Swapping side chains on a minibinder for a DUF4325 protein

The target is a DUF4325 domain-containing protein from Lachnospiraceae. Its site combines loops and neighbouring helices, offering hydrophobic side chains, charged groups and exposed backbone.

Target sequence: MVNIEIRIDVPDNVSIVAGPGPGRDAYKRNKHVIDIDCMNIISFPAHVNRIIGSFFTGFFEELRKNMTPGEIKEHFAFEESMQCYESAMQAFNKYIADNE

Starting binder, 90 residues: SYRRLLSRRARRFMRRFRRRMRRYLRRHGTRDIRRIIRRFRRFRRRLGRRFPVPAFLLNDIQNFINRLRNSPDEVTADDIEEFLDQVADD

Folding the sequences together gives this model.
Amino acid sequence: MVNIEIRIDVPDNVSIVAGPGPGRDAYKRNKHVIDIDCMNIISFPAHVNRIIGSFFTGFFEELRKNMTPGEIKEHFAFEESMQCYESAMQAFNKYIADNE
Amino acid sequence: SYRRLLSRRARRFMRRFRRRMRRYLRRHGTRDIRRIIRRFRRFRRRLGRRFPVPAFLLNDIQNFINRLRNSPDEVTADDIEEFLDQVADD
């Protein structure tokens, strides 16, 4: 069962997603859909090869004002079928570990 | 990870570059971004010349070089190390 789908827009010429700026922008575009009482499933387009943890620094910046890293981990997951799934999981897990 | 697609010698070459870059970043950070870019360019060139590596790996490295050039203020030492961890893997 999928609760909330969060589809991240990424320009076609960008295969490595990183940086707090793009992260903050992605949050702003999606904040109206995010529901912290649900599981939010994040996906990236098929042309994206890698996610770097600084993207999550920006994406979760506002939510971290009222949520711990553990609470973020409980309410966000990733689309398992996306091409960059393993990179996203690796970057997210590192982000969570670094912020505990 | 690219581990299955790379020879043992190629993996050792990538891990050596990661170790040297990590050591450099711990001492100097990203203050001299031009030097970091030059090291990445040499790394990409030597990797492609010396080893049969997948084209997408060389493209990923080039795209990361382009990011360092275009947005140097938004790339941290941790970002560089994390990229190298992903490409060198294990």

Every structure and outcome here reflects a computed view of the interface, and none was measured in a laboratory.

Initially, the binder's third helix meets target Ser15, Ala18, Asn49 and Arg50, while its fourth lies along target Arg50 to Ser54. Each mutant is built from and compared with the current lead, the best design so far. Residues belong to the binder unless marked as the target's.

True or false: Asp60Asn/Arg67Tyr weakens binding. Prediction: true, and the starting design stays. Asp60 hydrogen-bonds to target Asn49 and forms a salt bridge with target Arg50, while Arg67 bonds to the backbone of target Ala18. Asparagine lacks the charge for that bridge, but the mutant cannot be placed reliably, and neither swap can be blamed alone.

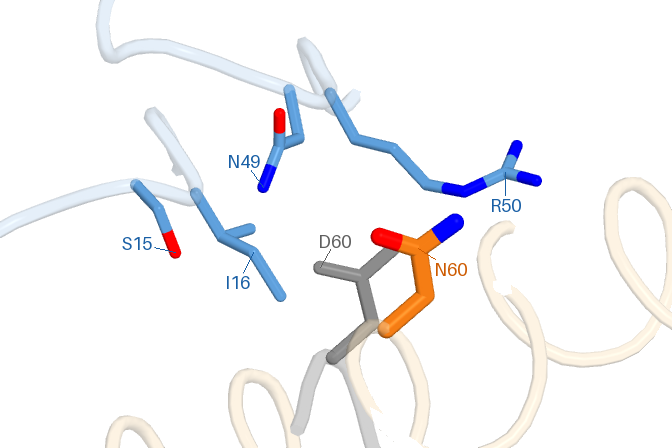
Asp60Asn near target Asn49 and Arg50, with the old side chain gray, the new one orange and target residues blue. Dashes in these pictures mark polar contacts in a single prediction; the text counts only contacts that most of the models share.

Should the Gln86His mutant bind worse than the current lead? Prediction: yes, far worse. From the fourth helix, Gln86 hydrogen-bonds to target Arg50, Ser87 and the Ile51 backbone. No dependable pose emerges with histidine, whose rigid ring probably cannot reproduce the bonds of a flexible amide.

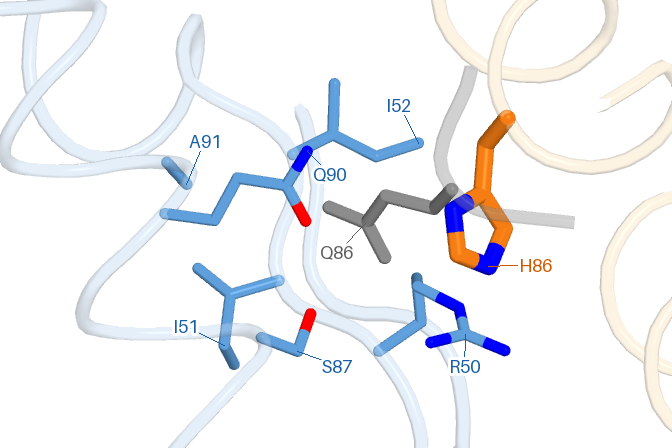
Gln86His beside target Arg50, Ile51 and Ser87.

Imagine the current lead with Tyr2Gln/Asp79Arg. How would its affinity compare? Prediction: much lower. Tyr2, in the first helix, rests against and hydrogen-bonds to target Arg50. Asp79, in the fourth, contacts target Ile52 and bonds to target Ser54. A long, positive arginine may fit poorly there, but the pose is uncertain and either swap could be responsible.

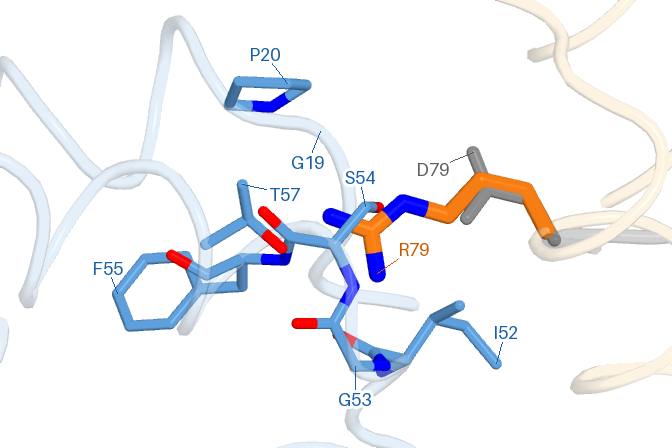
Asp79Arg, overlaid on the earlier pose, near target Ile52 and Ser54.

Should Ser1Gln/Asn63Gln be avoided? Prediction: no, it boosts binding, and both swaps enter the current lead. Position 1 makes no lasting contact either way. In the third helix, Asn63's hydrogen bond to target Ser15 gives way to Gln63 lying against target Ile16, while target Arg50 loses its contacts with Tyr2 and its bond to Gln86. Glutamine's extra methylene may help cover the isoleucine, though its effect is not isolated.

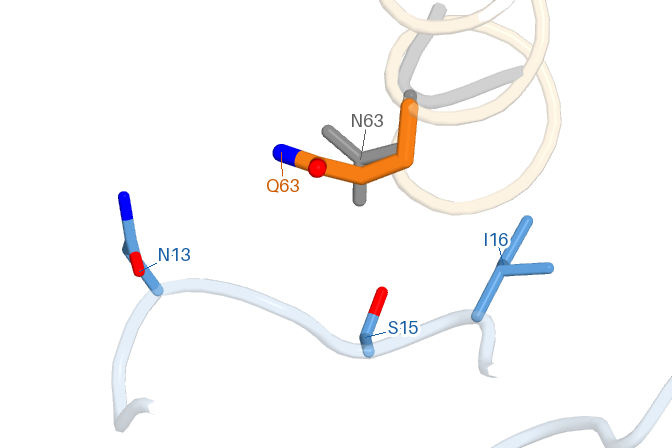
Asn63Gln beside target Asn13, Ser15 and Ile16.

How would you describe the impact of Asp90Val on binding? Prediction: negative, most likely. The terminal Asp90 forms a salt bridge with target Arg50, whereas uncharged valine finds no stable partner. Tyr2 and Gln86 regain their contacts with that arginine, apparently without making up for the lost charge pair.

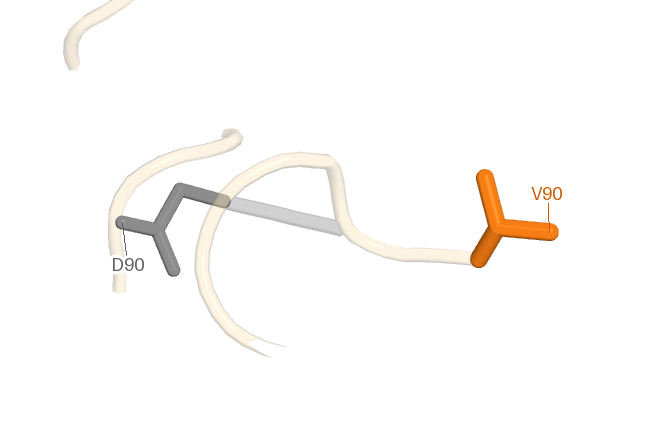
Asp90Val, with the old binder overlaid on the new pose and no target residue close enough to draw.

True or false: Gly48Ala/Asp90Val makes a weaker binder. Prediction: true, it becomes weaker. Position 48, in the second helix, has no consistent target contact as glycine or alanine. Valine again removes the bridge to target Arg50, which may be enough to explain the drop.

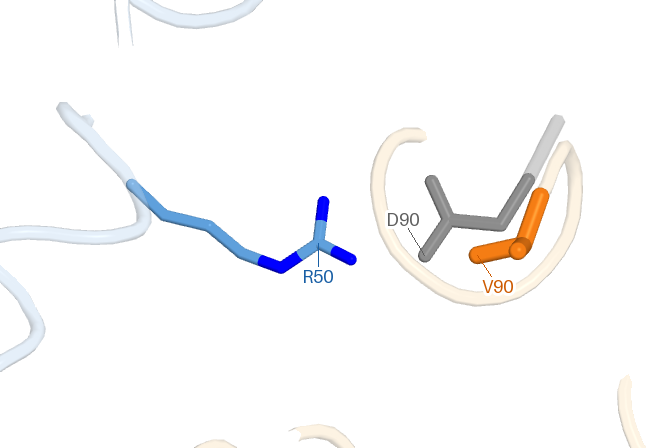
Asp90Val near target Arg50.

Would Arg67Phe bind worse than the current lead? Prediction: no, it should bind better, and it is kept. Phenylalanine gives up the backbone bond to target Ala18 but lays its ring against target Ala18 and Gly19. Loop residue Glu74 gains contact with target Pro20 and a bond to the target Gly21 backbone, while Asp60 replaces Phe83 against target Ile16. This patch seems to suit a nonpolar side chain.

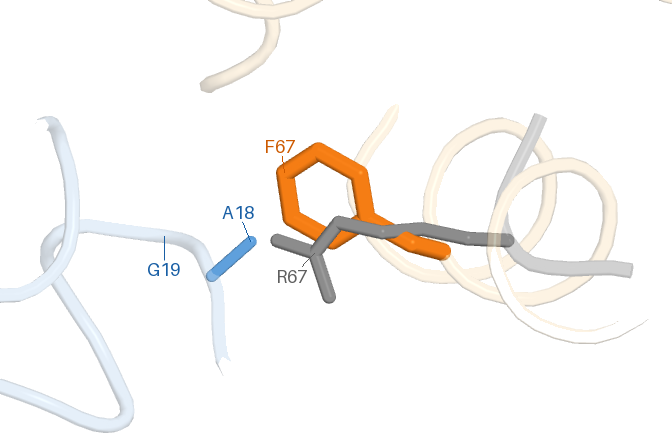
Arg67Phe beside target Ala18 and Gly19.

Picture a binder differing from the current lead only by Tyr2His/Glu82Arg. What happens to affinity? Prediction: it falls sharply. Tyr2 only grazes target Arg50, but Glu82, in the fourth helix, lies against target Ile52 and Lys94 and bonds to the target Gly53 backbone. Reversing its charge beside a lysine is a plausible cause, though the swaps come together and give no trustworthy pose.

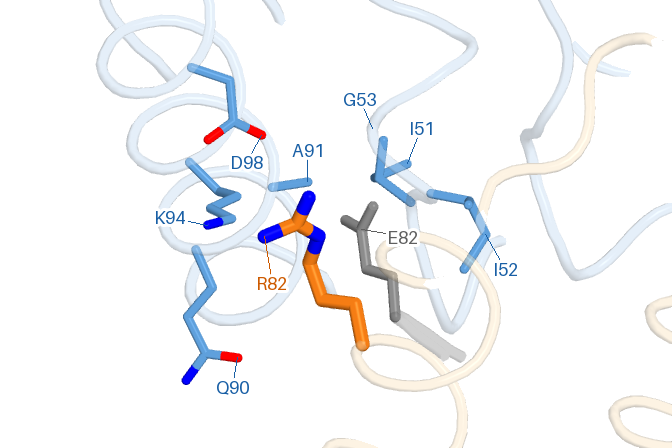
Glu82Arg near target Ile52, Gly53 and Lys94.

Should Glu82Lys be avoided? Prediction: yes, binding drops steeply. This time position 82 changes alone, and again the complex cannot be modelled with confidence. Lysine cannot accept a hydrogen bond from the target Gly53 backbone as glutamate can, and it may repel target Lys94.

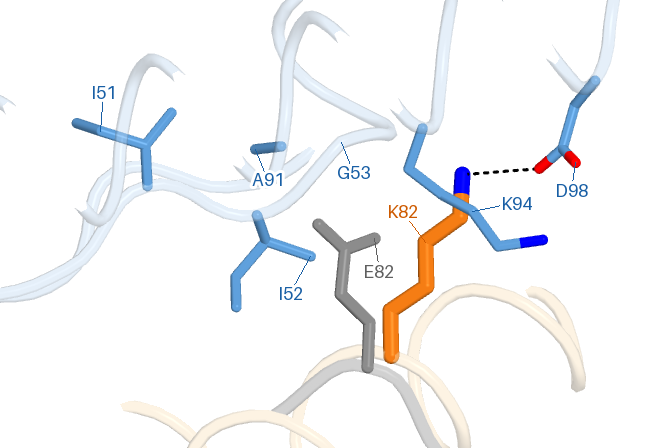
Glu82Lys near target Ile52, Gly53 and Lys94.

What is the impact of Phe67Ile on binding? Prediction: positive, most likely, so this becomes the current lead. The side chain's contact shifts from target Ala18 and Gly19 to target Ile16, where Phe83 also returns in place of Asp60. Glu74 loses a salt bridge to target Arg24, but the hydrophobic cluster appears to outweigh that.

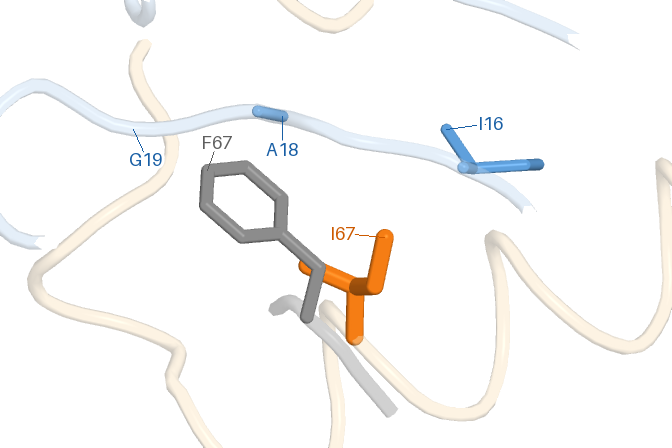
Phe67Ile beside target Ile16, Ala18 and Gly19.

True or false: Asp60Glu/Ile67Phe weakens binding. Prediction: true, and by a large margin. Glu60 keeps the salt bridge to target Arg50 but loses the bond to target Asn49, and Tyr2 no longer rests on that arginine. Position 67 leaves target Ile16 for target Ala18 and Gly19, reversing the previous gain. Both swaps may contribute.

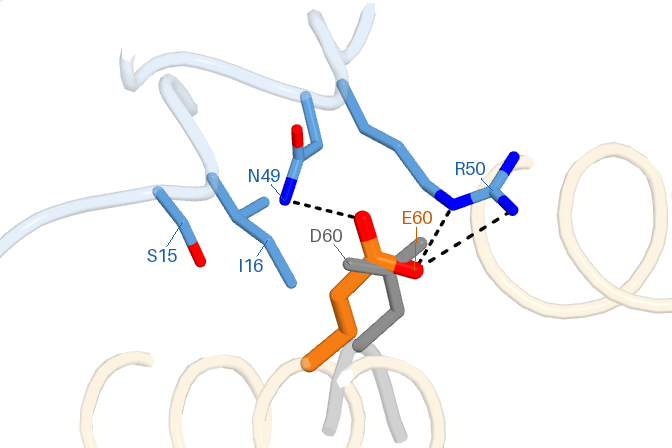
Asp60Glu near target Ile16, Asn49 and Arg50.

Should Gly48Ala/Asp60Glu bind worse than the current lead? Prediction: yes, worse. Position 48 still has no regular partner, and Glu60 retains aspartate's contacts with target Asn49 and Arg50. The losses lie elsewhere, in Tyr2's packing against target Arg50 and Phe83's against target Ile52.

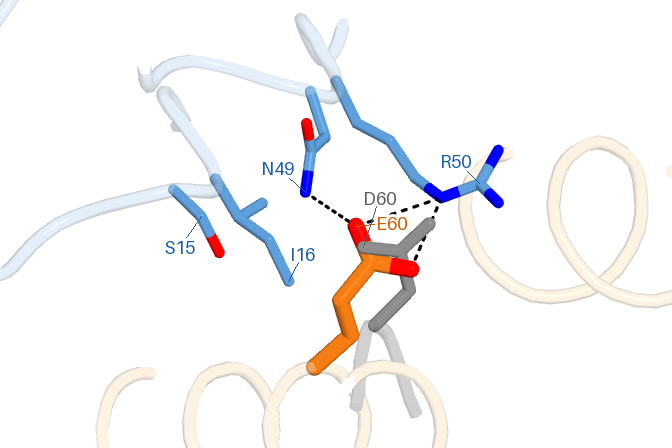
Asp60Glu with target Ser15, Ile16, Asn49 and Arg50.

Imagine Asp60Glu as the only swap. How would affinity compare? Prediction: lower than the current lead's. The bridge to target Arg50 survives, the bond to target Asn49 goes, and Tyr2 and Phe83 lose the same packing as before. The previous mutant kept that bond and still fared worse, so a likelier explanation is that glutamate's extra length disturbs the surrounding fit.

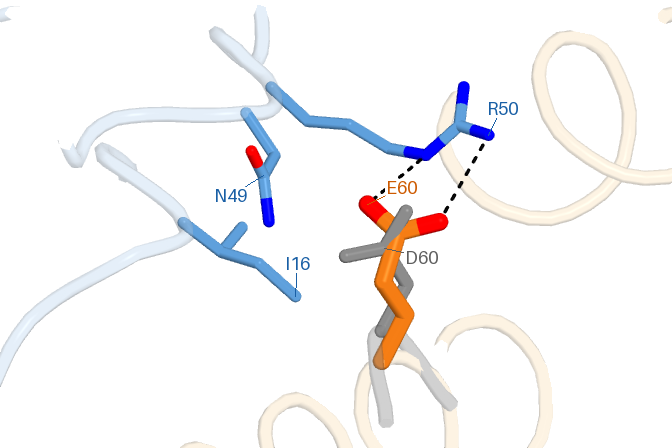
Asp60Glu beside target Ile16, Asn49 and Arg50.

Is Val75Ile a swap to avoid? Prediction: no, it improves binding and joins the current lead. At this loop position valine has no persistent contact, while the larger isoleucine just brushes target Ala18. Tyr2 meanwhile loses its hydrogen bond and packing with target Arg50. These contacts do not clearly explain the gain.

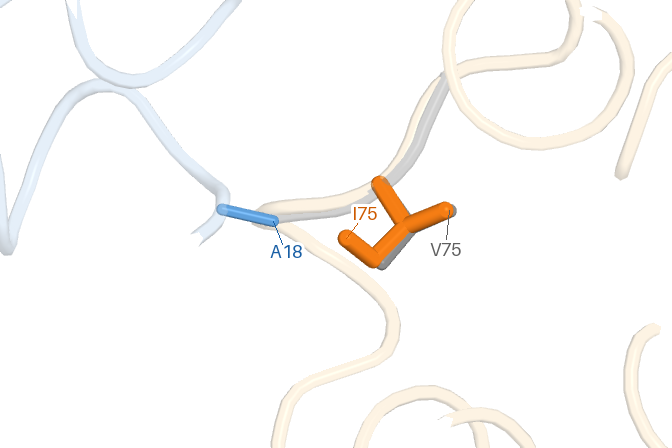
Val75Ile near target Ala18.

How would you describe the effect of Asp79Ser on binding? Prediction: strongly negative, most likely. Aspartate sits against target Ile52 and hydrogen-bonds to target Ser54, whereas serine scarcely reaches either. A short, neutral hydroxyl seems a poor substitute for the carboxylate.

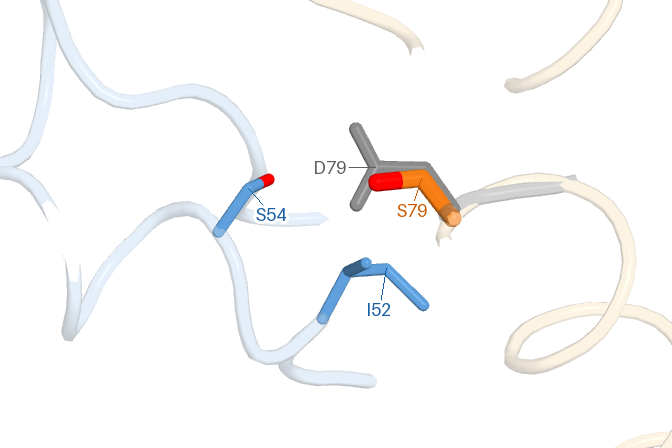
Asp79Ser beside target Ile52 and Ser54.

True or false: Asp60Leu/Glu82Arg gives a weaker binder. Prediction: true, far weaker. Leucine cannot make Asp60's polar bonds to target Asn49 and Arg50, and arginine again replaces the acid beside target Gly53 and Lys94. Either could hurt, but without a reliable pose this remains chemical inference.

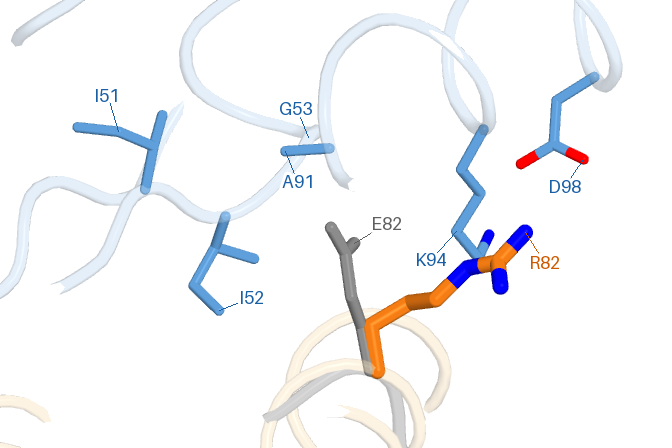
Glu82Arg, overlaid on the earlier pose, near target Ile52, Gly53 and Lys94.

Would Asp79His bind worse than the current lead? Prediction: yes, far worse. Histidine touches target Ser54 without hydrogen-bonding to it and leaves target Ile52. Glu74's bond to target Gly21 and Asp78's salt bridge to target Lys94 also disappear. New contacts from Asp60, Glu74 and Val87 to target Ser15, Arg24 and Arg50, respectively, apparently cannot compensate. As with serine, losing the compact carboxylate looks costly.

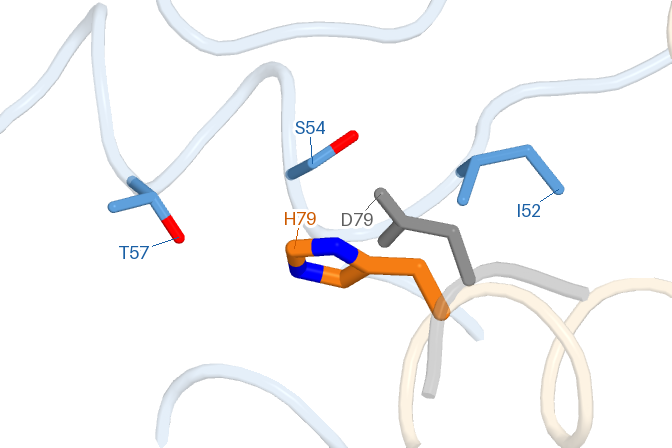
Asp79His near target Ile52, Ser54 and Thr57.

The best design overall carries Ser1Gln/Asn63Gln/Arg67Ile/Val75Ile. It is predicted to bind far better than the starting design, with a confidently modelled interface.

Final sequence: QYRRLLSRRARRFMRRFRRRMRRYLRRHGTRDIRRIIRRFRRFRRRLGRRFPVPAFLLNDIQQFINILRNSPDEITADDIEEFLDQVADD

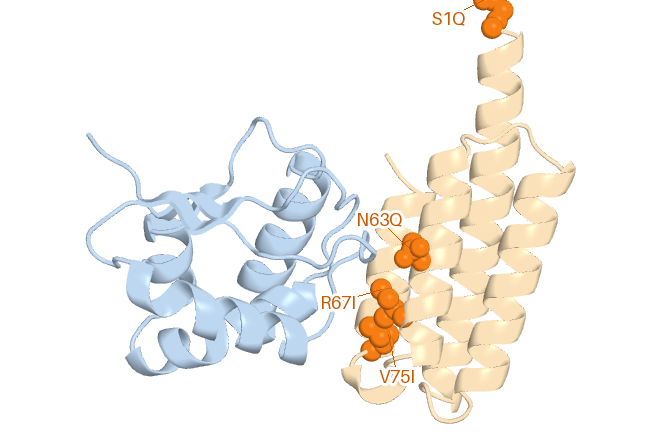
The final complex, with the target pale blue, the binder pale orange and side chains that differ from the start as orange spheres.

The predictions favor a binder that combines hydrophobic cover with precisely placed polar groups. Gln63, Ile67 and Phe83 gather around target Ile16, with Phe83 also reaching target Arg50 and Ile52. At position 67, isoleucine is preferred to phenylalanine, and phenylalanine to arginine. Isoleucine is also favored at 75, for unclear reasons.

Among the polar positions, they favor aspartate at 60 for target Asn49 and Arg50, aspartate at 79 for target Ser54, glutamate at 82 for target Gly53 and Lys94, and glutamine at 86 for target Ile51 and Ser87. Glu74 adds a bond to the target Gly21 backbone, and Asp78 pairs with target Lys94, though it sits near the like-charged target Asp98. The predictions argue against lengthening Asp60, putting serine or histidine at 79, a positive charge at 82, histidine at 86, or valine in place of Asp90.